# Designing a nanobody against an SCP2 domain-containing protein

The target is an SCP2 domain-containing protein from Gammaproteobacteria: MKVRQIAAIVALLSAPYYAQACLADGGVDGAIFASPAGTFEVAVAFHQAQKQGEISRSNQANWLTVQFLLMQKLQAGYSNQVFDVTLFDMAGQHFYRLIGDGKQVRLLPHEIPNKDYAEVVVTDVDVLTAMVRGKLSFSQAQTLGVVFNAEVSTPFEHLMQKSFS

The starting nanobody, numbered sequentially like the target: QVQLQESGGGLVQAGGSLRLSCAASGSIEIINEMGWYRQAPGKQREFVAISYNGKLYNAGSVKGRFTISRDNAKNTVYLQMNSLEPEDTAVYYCNVYYKSNDYWGQGTQVTVSA

Folding the sequences together gives this model.
Amino acid sequence: MKVRQIAAIVALLSAPYYAQACLADGGVDGAIFASPAGTFEVAVAFHQAQKQGEISRSNQANWLTVQFLLMQKLQAGYSNQVFDVTLFDMAGQHFYRLIGDGKQVRLLPHEIPNKDYAEVVVTDVDVLTAMVRGKLSFSQAQTLGVVFNAEVSTPFEHLMQKSFS
Amino acid sequence: QVQLQESGGGLVQAGGSLRLSCAASGSIEIINEMGWYRQAPGKQREFVAISYNGKLYNAGSVKGRFTISRDNAKNTVYLQMNSLEPEDTAVYYCNVYYKSNDYWGQGTQVTVSA
């Protein structure tokens, strides 16, 4: 009995975006997390990076300043990349939409998507803080595991790597 | 520990002007990042203007009407608000980023009557 329950939990964890897709479609079946796939991994990685002194946790993080600085950097590096990426801030528990339309890049707040959570980029406001202030490159953040799933969009991933090198 | 004091809010008629100030105090050195944010009743807080590493920026919605300025010797940032409209009614907050921490003021009320 316990072995079958463990196997079911492991199967859900080993196929995370199918479970997240079912949750997004309103089919809740004992899912442990409402958060996008990779949120737990980012949380663990963030804690480790913080203990190693590579990232700081802000007590009253100012996402509005981070949004502004992020967009200044991306607009300066932007040329004609086309993408439409959903971004999840783990600490704030907020979804954002980052859109390159071939002419400019824009960041929009938006509600939880009705679509597949497997295509969400997961990170944290304090990771973005370190990046916009030149203390962490995007590639370093990916290596630390504090940015998850950026490869869902190659143009986005490359713009981020270029802008935060 | 940094403490922030906003001042200069109040009641003003449409078309009028106000000057907000935010002084950072405590055992601190030069702060390179100070900004203004606002929250209208029933709305989310929004960006207004920032002083960042010697550069000054404002939100598009207040461009040409609001001017951010800075006095480095006093660790003080100012927001000159001209041609005020009823839509500018909000609590205005100062924020600074210093030694990897964000600090917020308690806010100053700006009310613009028609």

All structures and changes in binding below are computational predictions, and none has been checked by measurement.

## The CDR3 loop

Trial 1 makes the mutation S100W in the binder's CDR3, where the serine only grazes the target's S56 and K135. The variant scores below the starting design, which remains the baseline. It has no reliable pose, so the reason is uncertain, though the large ring may be hard to accommodate with the loop in its present arrangement.

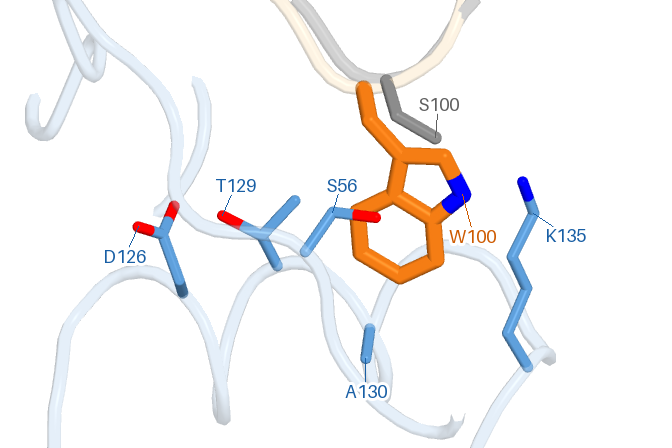
S100W near the target's S56, D126, T129, A130 and K135, overlaid on the earlier pose, with the old side chain gray, the new one orange and target residues blue. Throughout, dashed lines are the polar contacts of just the one model drawn; the description keeps to bonds found in a majority of the models.

Trial 2 is D102M, two residues along the loop. The binder's aspartate rests against the target's N62 and hydrogen bonds to its backbone. The result is far inferior by the score, and the complex cannot be modelled with confidence. Methionine probably adds greasy bulk at a polar spot without replacing the bond.

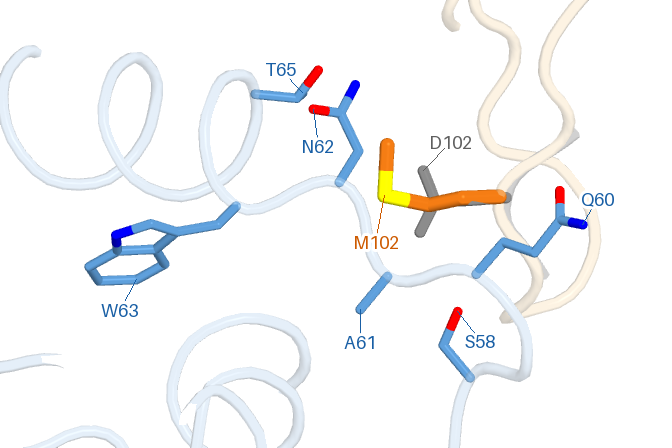
D102M overlaid on the earlier pose, beside the target's S58, Q60, A61 and N62.

Trial 3 combines Y97R+D102S, changing that same aspartate and a CDR3 tyrosine that lies against the target's T129 and R133. The pair scores far below the baseline and yields no dependable pose. Arginine could be repelled by the target's R133, and serine may not reproduce the aspartate's bond, but their effects cannot be separated.

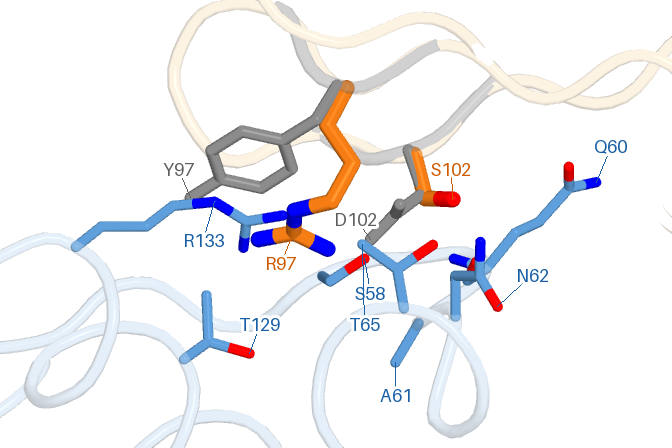
Y97R+D102S overlaid on the earlier pose, with the target's N62, T129 and R133.

In trial 4, S100D replaces the binder serine that brushes the target's S56 and K135. The variant scores about level with the baseline and is not kept. The aspartate touches S56 and forms a salt bridge with K135, while the binder's W104 loses contact with the target's Q60. The gain and loss may cancel, or the salt bridge may be worth little because water solvates both charges well.

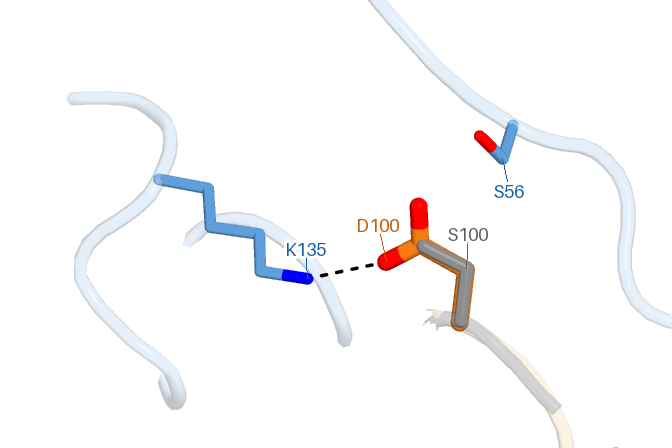
S100D beside the target's S56 and K135, with the old binder overlaid on the new pose.

## Side chains facing the target's N62, F68 and R133

Trial 5 moves to CDR2 with I50A, at an isoleucine that sits against the target's F68. Alanine proves far inferior by the score, with no trustworthy pose. A lone methyl group likely leaves a gap where the isoleucine covered part of the aromatic ring.

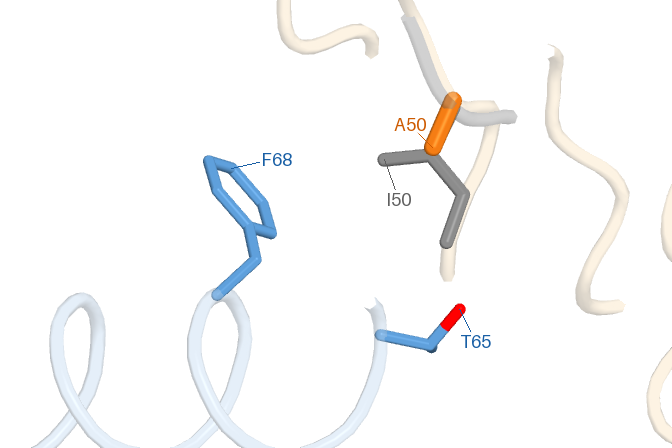
I50A overlaid on the earlier pose, near the target's T65 and F68.

Trial 6, D102Q, returns to the binder aspartate bonded to the backbone of the target's N62. This variant scores far below the baseline, and its placement is uncertain. Polarity alone is evidently not enough, perhaps because glutamine is too long for the space.

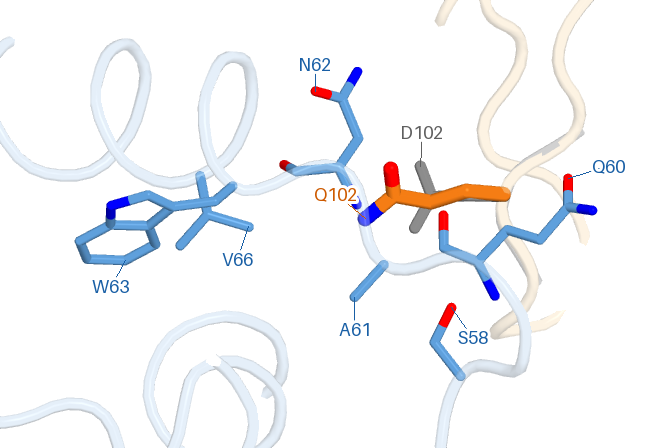
D102Q overlaid on the earlier pose, among the target's Q60, A61, N62 and W63.

Trial 7 is Y97D, which exchanges the binder ring lying on the target's T129 and R133 for a short acid. By the score it is far inferior, and no convincing pose emerges. Although an acid might pair with R133, this position seems to depend on the broad surface of a ring.

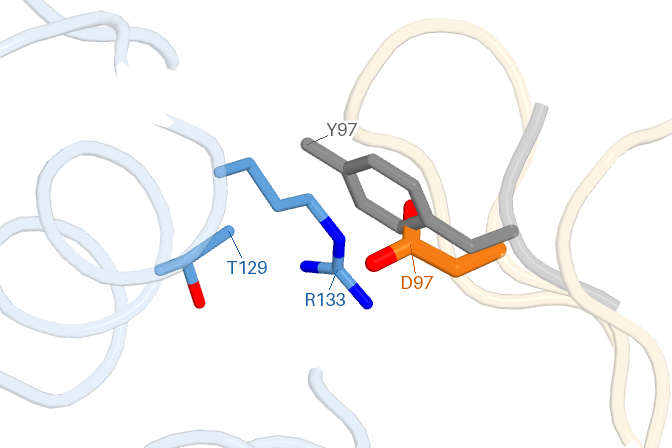
Y97D overlaid on the earlier pose, next to the target's T129 and R133.

With D102T, trial 8 puts a small, branched, polar residue in place of the aspartate at the target's N62. It scores far below the baseline. There is no reliable pose to inspect, but threonine may crowd the target's loop without positioning its hydroxyl for the same bond.

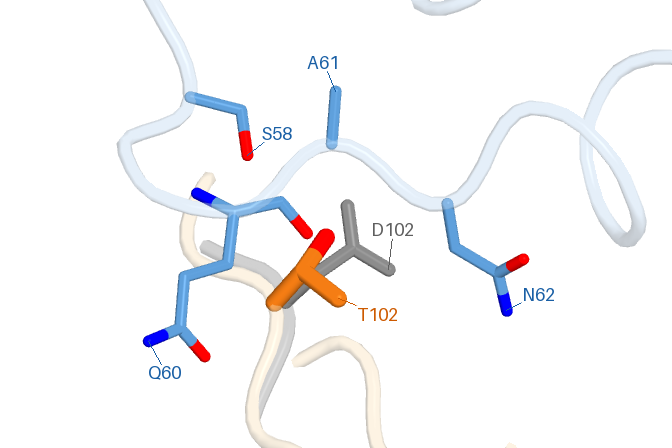
D102T overlaid on the earlier pose, beside the target's S58, Q60, A61 and N62.

Trial 9, D102L, swaps the same N62-bonded aspartate for a nonpolar residue of similar shape. The variant is far inferior by the score and has no dependable pose, so the starting design is still the baseline. A side chain here apparently costs more than it gives unless it can satisfy the target's backbone.

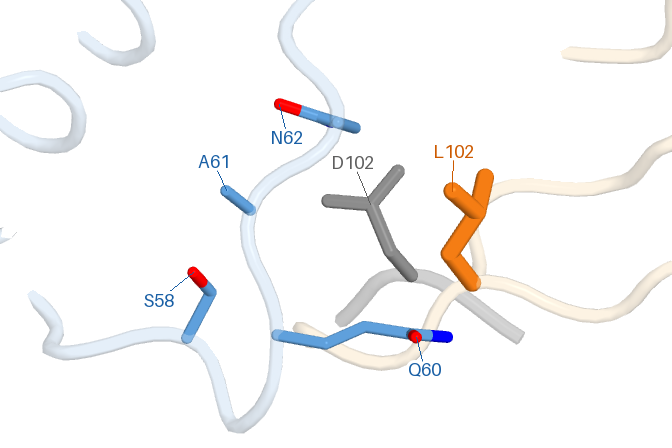
D102L with the target's S58, Q60, A61 and N62.

## CDR2 and the helix around the target's L69

Trial 10 tests I50L on the binder isoleucine that contacts the target's F68. Leucine scores above the baseline and is carried forward. It now meets the target's T65 and L69. The two side chains are the same size, but leucine branches farther from the backbone, which plausibly fits this helix face better. Together with the alanine result, this suggests that both bulk and shape matter.

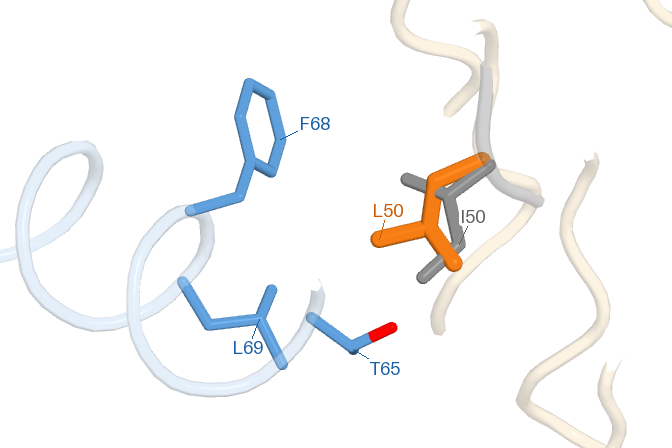
I50L against the target's T65, F68 and L69, with the old binder overlaid on the new pose.

Nearby in CDR2, trial 11 makes Y52D at a tyrosine resting on the target's L69. It is inferior by the score to the I50L baseline and is dropped. The aspartate keeps no consistent contact with the target, probably because a short, charged group is a poor partner for leucine.

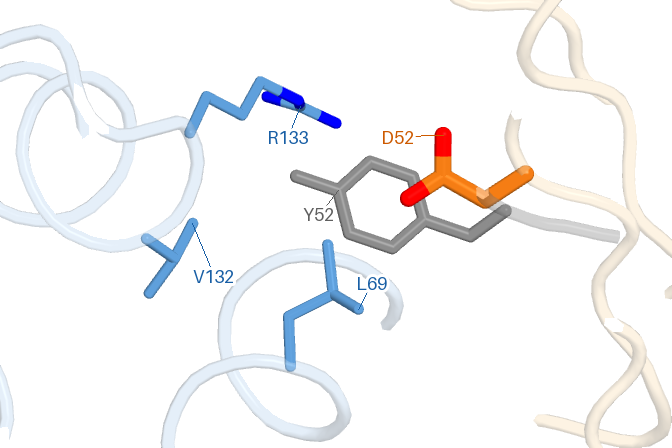
Y52D near the target's L69, V132 and R133.

## Around the target's S56–N62 loop and R133

Trial 12 is D102G. In the current baseline, the binder's aspartate touches the target's Q60, A61 and N62 and still bonds to the N62 backbone. Glycine is superior by the score and joins I50L in the baseline.

The pose shifts, and the glycine makes a backbone-to-backbone hydrogen bond with the target's N59. The binder's E33 gains contact with the target's T65, and the binder's Y97 now touches and hydrogen bonds to the target's S58. The other replacements at 102, all tested before I50L, kept a side chain. Having none may let CDR3 settle into a different arrangement, in which the aspartate's bond is no longer needed.

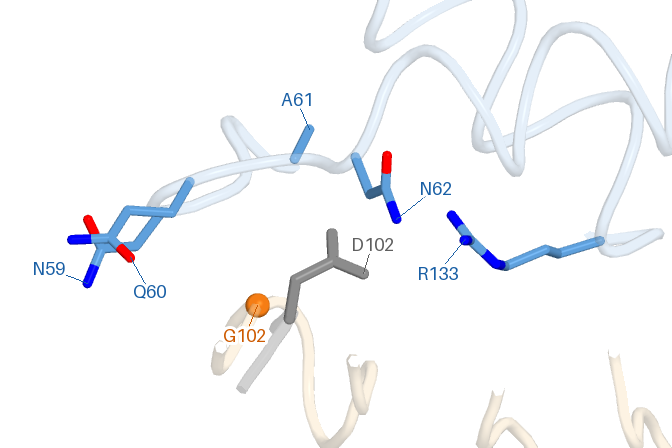
D102G with the target's N59, Q60, A61, N62 and R133.

Trial 13, Y97F, removes the hydroxyl from the binder tyrosine that bonds to the target's S58 and lies against S58 and R133. The score is essentially unchanged, and the baseline keeps its tyrosine. Phenylalanine retains both packing contacts without the hydrogen bond, suggesting that the ring does most of the work.

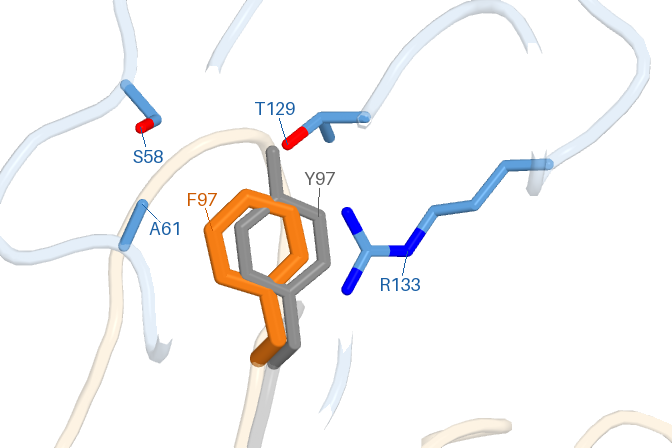
Y97F near the target's S58, A61, T129 and R133.

Trial 14 makes the same exchange in CDR2 with Y52F, where the tyrosine now touches the target's L69 and R133. This variant scores above the baseline and replaces it. Phenylalanine has the same two partners, so the contacts do not explain the gain. One possibility is that the hydroxyl was partly shielded from water with nothing to bond to.

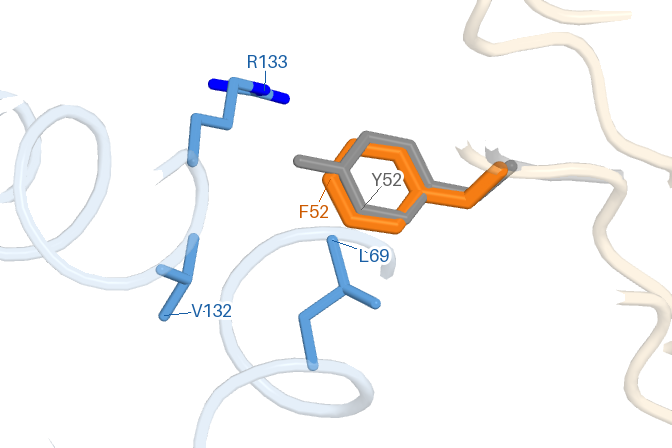
Y52F near the target's L69, V132 and R133.

Trial 15 pairs Y97F+S100W in CDR3. Beforehand, the binder's Y97 bonds to the target's S58 and touches S58, T129 and R133, while the binder's S100 makes a backbone-to-backbone bond with the target's N59. The pair is superior by the score, and both mutations are kept.

F97 loses the hydrogen bond but holds all three packing contacts. W100 keeps the backbone bond and spreads across the target's S56, S58, D126, T129 and A130. That added surface is a plausible source of the gain, but neither mutation was tested alone on this baseline. S100W scored below the starting design in trial 1, so its value seems to depend on context, perhaps on the shift that came with D102G.

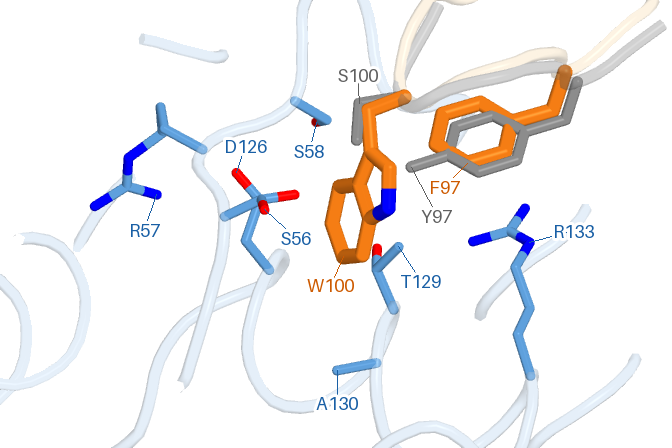
Y97F+S100W among the target's S56, S58, D126, T129, A130 and R133.

## What the target wants from a binder

The best design overall carries I50L+Y52F+Y97F+S100W+D102G. It scores far above the start, and its interface is predicted with confidence: QVQLQESGGGLVQAGGSLRLSCAASGSIEIINEMGWYRQAPGKQREFVALSFNGKLYNAGSVKGRFTISRDNAKNTVYLQMNSLEPEDTAVYYCNVFYKWNGYWGQGTQVTVSA

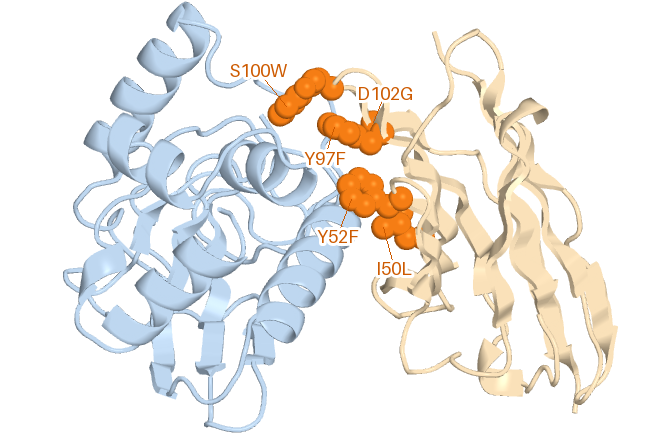
The whole final complex, with the target pale blue, the binder pale orange and the side chains that differ from the start as orange spheres.

The predictions favor nonpolar cover for the target's helix around T65, F68 and L69. Leucine at binder position 50 touches all three, and phenylalanine at 52 spans L69 and R133. In CDR3 they favor an aromatic ring at 97, where the hydroxyl appears optional. Glycine at 102 and, in this final context, tryptophan at 100 both bond to the target's N59 through their backbones, and the tryptophan also reaches the helix bearing D126 and A130.

Several binder residues were never mutated, so their roles rest on the modelled contacts alone. F47 and Y57 cover the target's F68, and R45 lies against its L64. Y37 and N95 hydrogen bond to the target's N62, with W104 packed alongside. N101 bonds to the target's N59, and E33 forms a salt bridge with its R133.

The predictions argue against shrinking binder position 50 to alanine, trading the rings at 52 or 97 for aspartate, and placing methionine, glutamine, threonine or leucine at 102. They show no clear benefit from a salt bridge to the target's K135. Overall, they favor well-fitted nonpolar side chains on the target's helices and backbone hydrogen bonds to its loop.